The starting design was a 68-residue minibinder against a PPM-type phosphatase domain-containing protein from the PVC group. All structures and outcomes here are model predictions, not experimental results.

Target sequence: MKLLSFGYTDVGFVRESNEDSFLVSDEKGIYAVADGLGGLPHGSLASRMAVQFFDAMIANADVCHTESELENVVKGIHRFLIENGEKVAGEDGIGTTLTVLRSAGDKVLMGHVGDSAAFVLNGNGLQKLSKDHTLEQEILDKLKPGESIEEQDLPEYYHHTLTRCLGQNTDFSVDLCEHSLSVGDRLLICSDGITNMIETEELEKLCLASDDPKVCAMGIVDMANQYGGVDNSTAVCVFAT

Starting binder: MKRFRAWTPDGSSTIIEIPDDDSLEEVFDKVMAGFMLWLESLKKTNGNTIGTEEDFNEFLDKYLEQIN

Structure prediction before any mutation:
């Protein structure tokens, strides 16, 4: 099984700077998206540090093959951001989301903190691998069968308020999963500038629009901009061939 | 422009040049490139390693030297 990938990012039409970062490495089998926190100083530095240190921590394709090892890598990135964020931004620190994928033979491992997202596309369609770490998702997780969020009007900020991030000196946990890959499967990691603008059904069509991951990644980001470009938008497409 | 010499454990070095108008991200990318070379040199003597924060701090403290 061979992976081909492409990442694409755009500042959009509203924000003054792009605080998203991404990593693609087919040689190592690692991929990432990070979304710097807009309420903290140096969001673009935070997201850049997260993906670049992930690249440094995973020296080659032969290391980091278990969920436990990936969890330790993400926790190491977290400590790195805390200490270096204090040097750059003082007590405020820096912060970012991070969603990573690690290829391990015919499987992929996910490590996830924040509200960026990871998906797999296979014979069952486009399926979200990640859960957003937001106030809204905490409410959704507490619902009983048959209950819905429409029964409780939530403040709009619940959708955007993170309950976990990297780089802030608070307790957190890393969501981990493993998913099997077959030839013809596709993976997507994206920042919330994508998922806030594009519904899953349309996102699936965009992920299938071409056999070239570059065309798909650019098309996804371009579509988010067509719907308003209100946030930074980043997409990483990974095709199992 | 600031200029730094980035050493590796085997005694090799490269020059990192940081124009006054580089963003913090551009500076970090250049420093990380030096650190990646340092890690690669370390792997040749110590085998496979996962780069750590302690490794990065050692690189900054002992292997990165401003020369102007």
């Amino acid at each position: 099984m061979k992976l081909l990938s492409f990442g694409y990012t755009d500042v959009g039409f509203v924000r003054e700077s792009n605080e998203d970062s991404f990593l693609v490495s087919d040689e190592k089998g690692i991929y990432a998206v990070a979304d710097g926190l807009g309420g903290l100083p140096h969001g673009s530095l935070a997201s850049r540090m997260a993906v670049q240190f992930f690249d440094a921590m995973i020296a080659n394709a032969d290391v980091c093959h278990t969920e436990s090892e990936l969890e330790n890598v993400v926790k190491g990135i977290h400590r790195f951001l805390i200490e270096n964020g204090e040097k750059v931004a003082g007590e405020d620190g820096i912060g970012t989301t991070l969603t990573v994928l690690r290829s391990a033979g015919d499987k992929v491992l996910m490590g996830h903190v924040g509200d960026s997202a990871a998906f797999v596309l296979n014979g069952n369609g486009l399926q979200k691998l990640s859960k957003d770490h937001t106030l809204e998702q905490e409410i959704l997780d507490k619902l009983k069968p048959g209950e819905s969020i429409e029964e409780q009007d939530l403040p709009e900020y619940y959708h955007h308020t993170l309950t976990r991030c990297l780089g802030q000196n608070t307790d957190f946990s890393v969501d981990l999963c493993e998913h099997s890959l077959s030839v013809g499967d596709r993976l997507l990691i994206c920042s919330d500038g994508i998922t806030n603008m594009i519904e899953t059904e349309e996102l699936e069509k965009l992920c299938l629009a071409s056999d070239d991951p570059k065309v798909c990644a650019m098309g996804i980001v371009d579509m988010a901009n067509q719907y308003g470009g209100v946030d930074n938008s980043t997409a990483v497409c990974v095709f199992a061939t | 422009m600031k200029r730094f010499r980035a050493w590796t454990p085997d005694g090799s070095s490269t020059i990192i040049e940081i124009p006054d108008d580089d963003s913090l991200e551009e500076v970090f990318d250049k420093v990380m490139a030096g650190f990646m070379l340092w890690l690669e040199s370390l792997k040749k003597t110590n085998g496979n390693t996962i780069g750590t924060e302690e490794d990065f701090n050692e690189f900054l403290d002992k292997y990165l030297e401003q020369i102007n």

The binder's first helix lay along a mostly helical stretch of the target, from L45 to A56. It presented a hydrophobic stripe of L24, F28, M32, F35, M36 and L39, while its E25 hydrogen-bonded to target S44 and its D29 formed a salt bridge with target R48. The following loop set I50 against target M57 and V63, and the second helix reached target F80.

## Mutant 1: E53V

Binder E53, in the second helix, sat near another negative charge, target E83. The predicted binding call for E53V was a large gain. Valine nestled against target F53, G76 and F80, and the binder's loop made additional contacts. The swap probably both relieved repulsion and gave a hydrophobic patch a suitable partner. This mutant became the template, the running best on which later swaps were made.

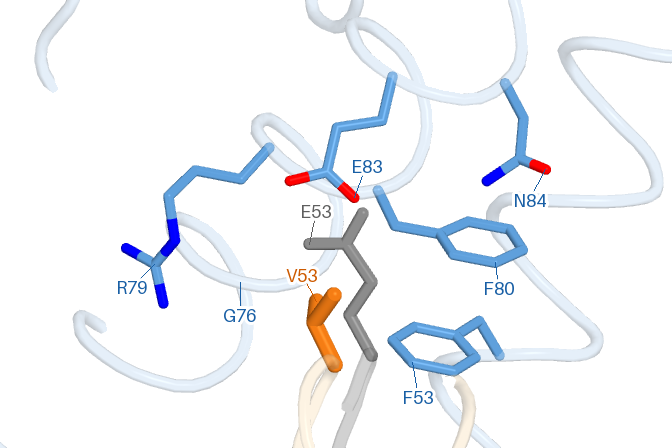
E53V, with the old side chain gray, the new one orange, and target residues including F53, G76, F80 and E83 blue. Dashes in these pictures mark polar contacts in a single prediction; a bond that most other predictions lack is treated as absent in the text.

## Mutant 2: L24N

In the first helix, binder L24 rested on target L45. With L24N applied, binding was predicted to drop sharply. Asparagine still reached L45, but a polar amide is presumably a poor partner for a leucine side chain.

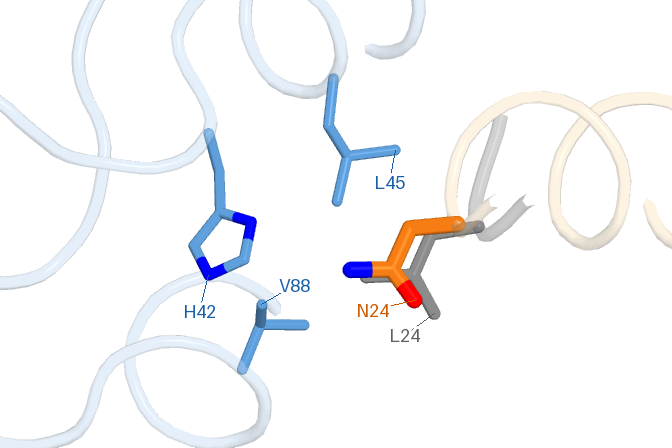
L24N beside target H42, L45 and V88.

## Mutant 3: F28T and T49W

Binder F28, in the first helix, lay against target M49, Q52 and F80, while loop residue T49 only grazed target V63. When it came to this pair, modelled binding got much worse. The mutant could not be placed reliably on the target. Losing the aromatic ring is a plausible cause, though neither swap was tested alone.

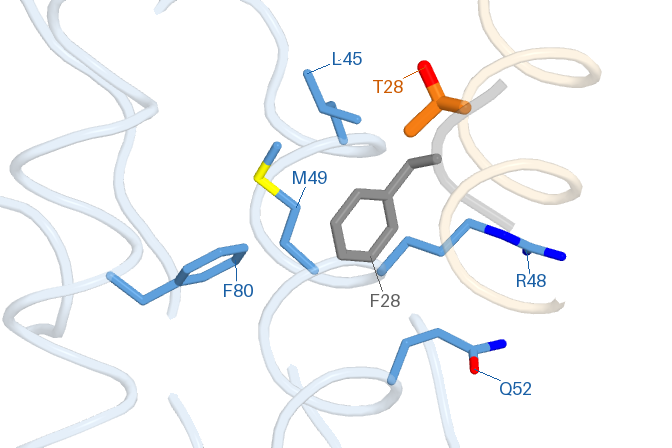
F28T laid onto the earlier design's pose, near target M49, Q52 and F80.

## Mutant 4: F28N

This swap changed only binder F28, the ring spanning target M49, Q52 and F80. After F28N, the predicted affinity was lower. Asparagine touched target L45 and hydrogen-bonded to Q52, which apparently did not repay the lost hydrophobic contact with M49 and F80.

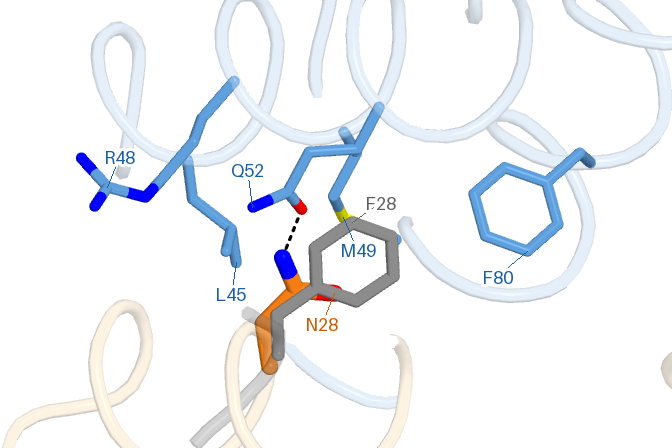
F28N among target L45, M49, Q52 and F80.

## Mutant 5: L24F

Binder L24, the partner of target L45, was exchanged for an aromatic residue. The computed outcome of L24F was a large loss of binding. Phenylalanine kept that contact and added target V88, so the contacts do not explain the drop. Taken with L24N, it suggests that leucine's shape mattered as well as its hydrophobicity.

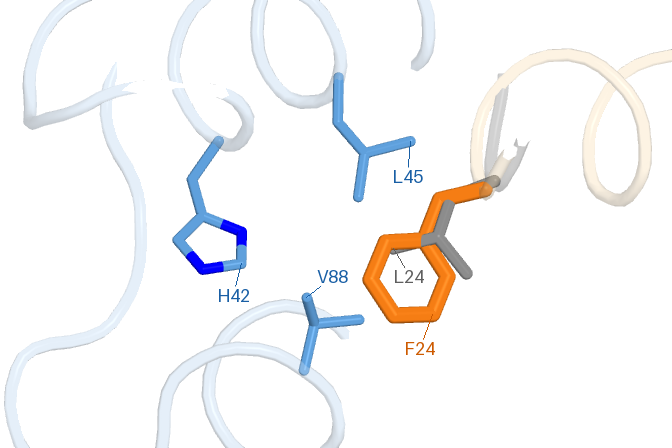
L24F with target H42, L45 and V88.

## Mutant 6: F56W

Binder F56, in the second helix, leaned on target F53 and F80. In the prediction, F56W seemed to hurt binding badly. No dependable pose emerged, so there were no new contacts to inspect. The bulkier indole may have been hard to accommodate in this template.

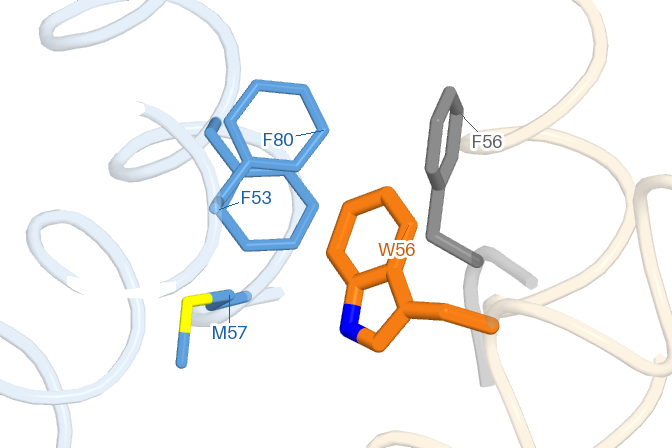
F56W overlaid on the earlier design's pose, with target F53, M57 and F80.

## Mutant 7: L39V

Binder L39, late in the first helix, covered target A56. The call for L39V was a loss of predicted binding. Valine only skimmed target A56 and A59. It was probably too short to fill the space, and its beta branching also suits helices less well.

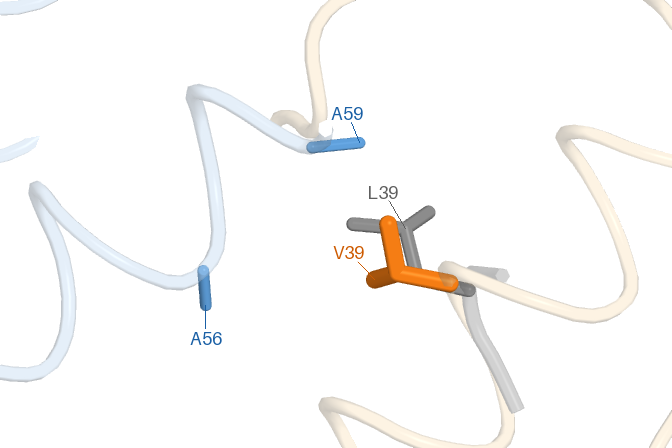
L39V facing target A56 and A59.

## Mutant 8: K43R

A turn further along, binder K43 lay against target A59. Once K43R was applied, computed binding went up substantially. Arginine kept that contact and hydrogen-bonded to the backbone of target A56 and M57. Its guanidinium group is well suited to backbone carbonyls and likely anchored this end of the helix, despite some lost loop contacts. K43R joined E53V in the template.

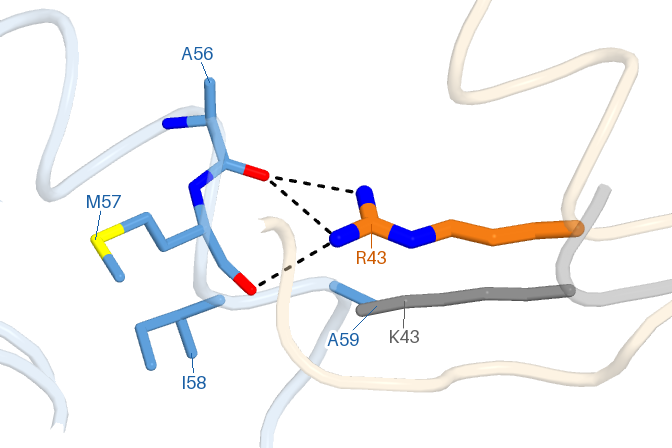
K43R alongside target A56, M57, I58 and A59.

## Mutant 9: R43F

Binder R43 touched target A59 and bonded to the backbone of A56 and M57. As for R43F, predicted binding got worse. The ring still met A59 but could not donate hydrogen bonds, which probably accounts for the loss.

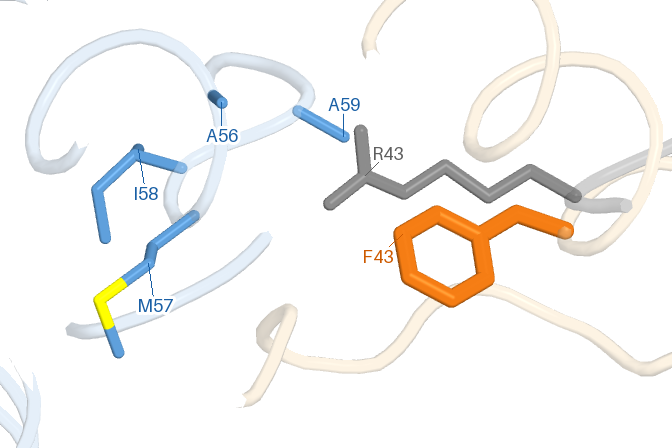
R43F near target A56, M57 and A59.

## Mutant 10: K62D

Binder K62, in the second helix, had no lasting contact with the target. After K62D, the modelled affinity was about the same. Aspartate made none either, so the charge reversal was likely too remote to matter. The template kept lysine.

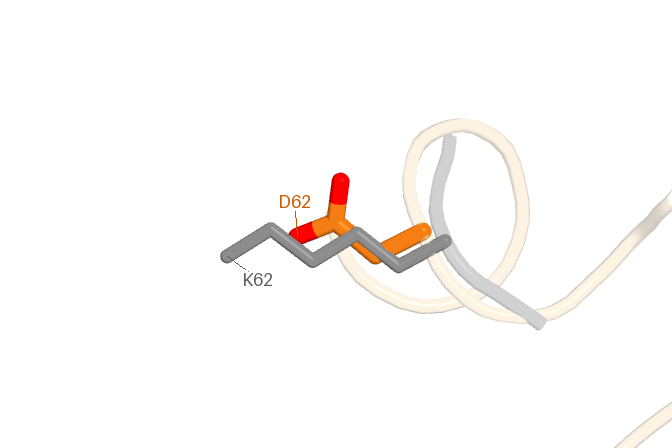
K62D, with no target residue close enough to draw.

## Mutant 11: R43E

This swap reversed the charge of binder R43, the hydrogen-bond donor to target A56 and M57. The outcome of R43E was a large predicted loss of binding. Glutamate merely brushed target A59 and N60. It gave up both the backbone bonds and the close contact that phenylalanine had kept, and its charge may have been unwelcome near carbonyl oxygens.

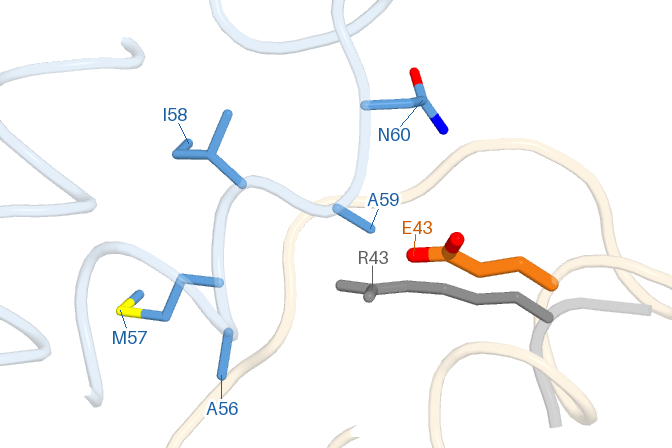
R43E near target A56, M57, A59 and N60.

## Mutant 12: F35S

Binder F35, midway along the first helix, pressed against target F53 and A56. In short, F35S seemed to hurt modelled binding severely. The mutant's placement was uncertain, but a small polar serine would be expected to leave a hole in the hydrophobic stripe.

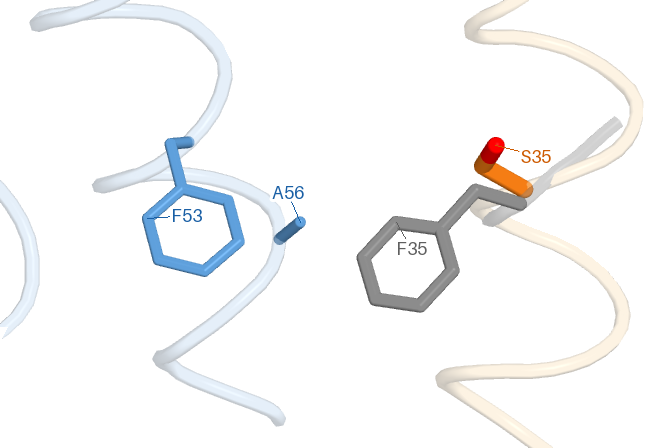
F35S laid onto the earlier design's pose, beside target F53 and A56.

## Mutant 13: V27I

Binder V27 sat in the first helix without consistently touching the target. The computed call for V27I was essentially no change in binding. Isoleucine also stayed out of the interface, so its extra carbon presumably had little to offer. The swap was not kept.

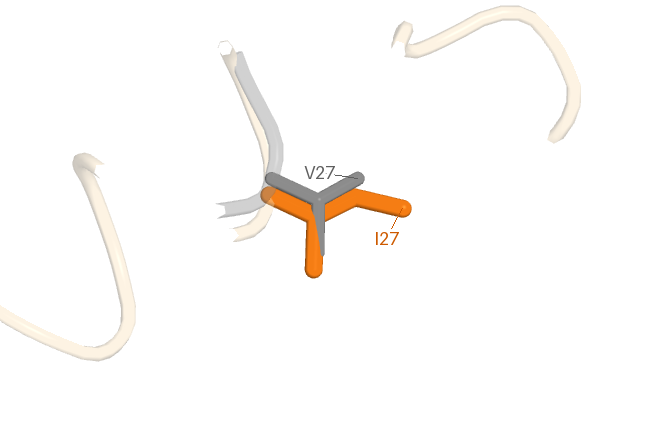
V27I, with no target residue near enough to show.

## Mutant 14: G34A

Binder G34, in the same helix, also lacked a steady target partner. With G34A applied, predicted binding stayed roughly flat. Alanine found no partner either. It generally favors helices more than glycine does, but no benefit showed, and the template kept glycine.

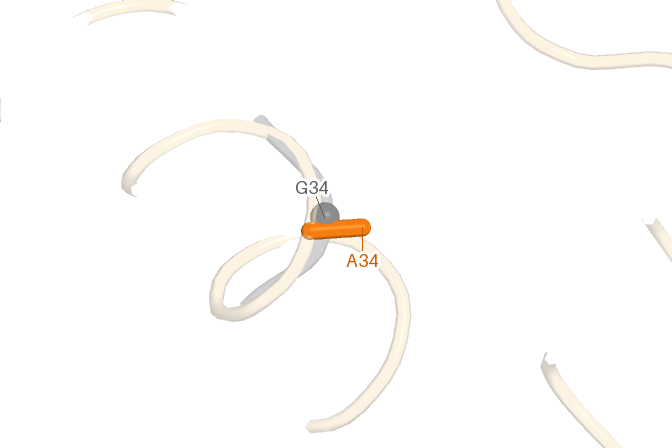
G34A, with no target residue within drawing range.

## Mutant 15: T49H and F56W

In the current template, binder T49 grazed target M57 from the loop, and binder F56 rested on target F80. When it came to these swaps together, predicted binding got better, and both were kept. Histidine only lightly touched target M57 and A59, while tryptophan stayed on target F80 and hydrogen-bonded to N84. The binder's G47 backbone and N48 also gained hydrogen bonds to target N60.

F56W had fared badly before K43R and T49H were present. A shifted loop or pose may have made room for the indole, but neither swap in this pair can take the credit alone.

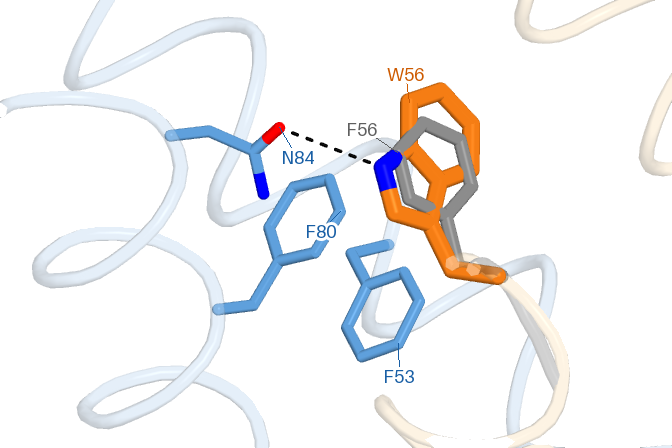
F56W with target F53, F80 and N84.

## The resulting design

The best design carried E53V, K43R, T49H and F56W. Its predicted binding was far better than the start's, and its interface was modelled with confidence.

Final binder: MKRFRAWTPDGSSTIIEIPDDDSLEEVFDKVMAGFMLWLESLRKTNGNHIGTVEDWNEFLDKYLEQIN

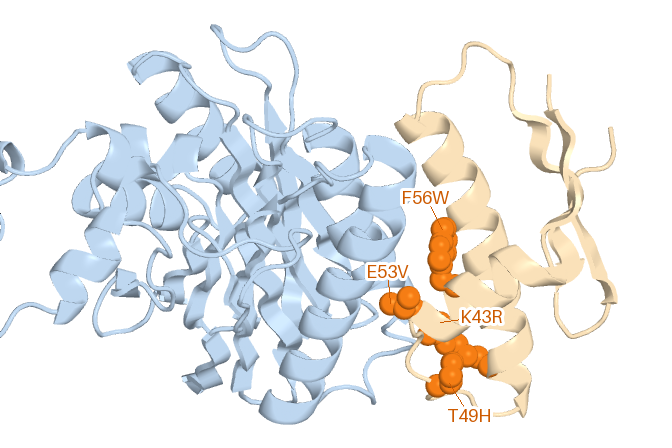
The whole final complex, with the target pale blue, the binder pale orange, and side chains that differ from the start as orange spheres.

## What this target wants

The predictions favor a hydrophobic stripe on the binder's first helix: leucine at 24 against target L45, phenylalanines at 28 and 35 over target M49, F80 and F53, and leucine at 39 reaching target A56. Binder E25 and D29 supplied polar contacts alongside, though neither was varied. At binder position 43, they favor arginine, which can bond to the target backbone.

On the binder's second helix, they favor valine at 53 over an acid close to target E83. Binder position 56 met target F80 with an aromatic ring, but tryptophan was favored only in the company of binder R43 and H49.

In the binder, the predictions argue against small or polar residues in the stripe, phenylalanine at 24, and side chains at 43 that cannot donate hydrogen bonds, especially glutamate. Swaps outside the interface, at 27, 34 and 62, made little predicted difference.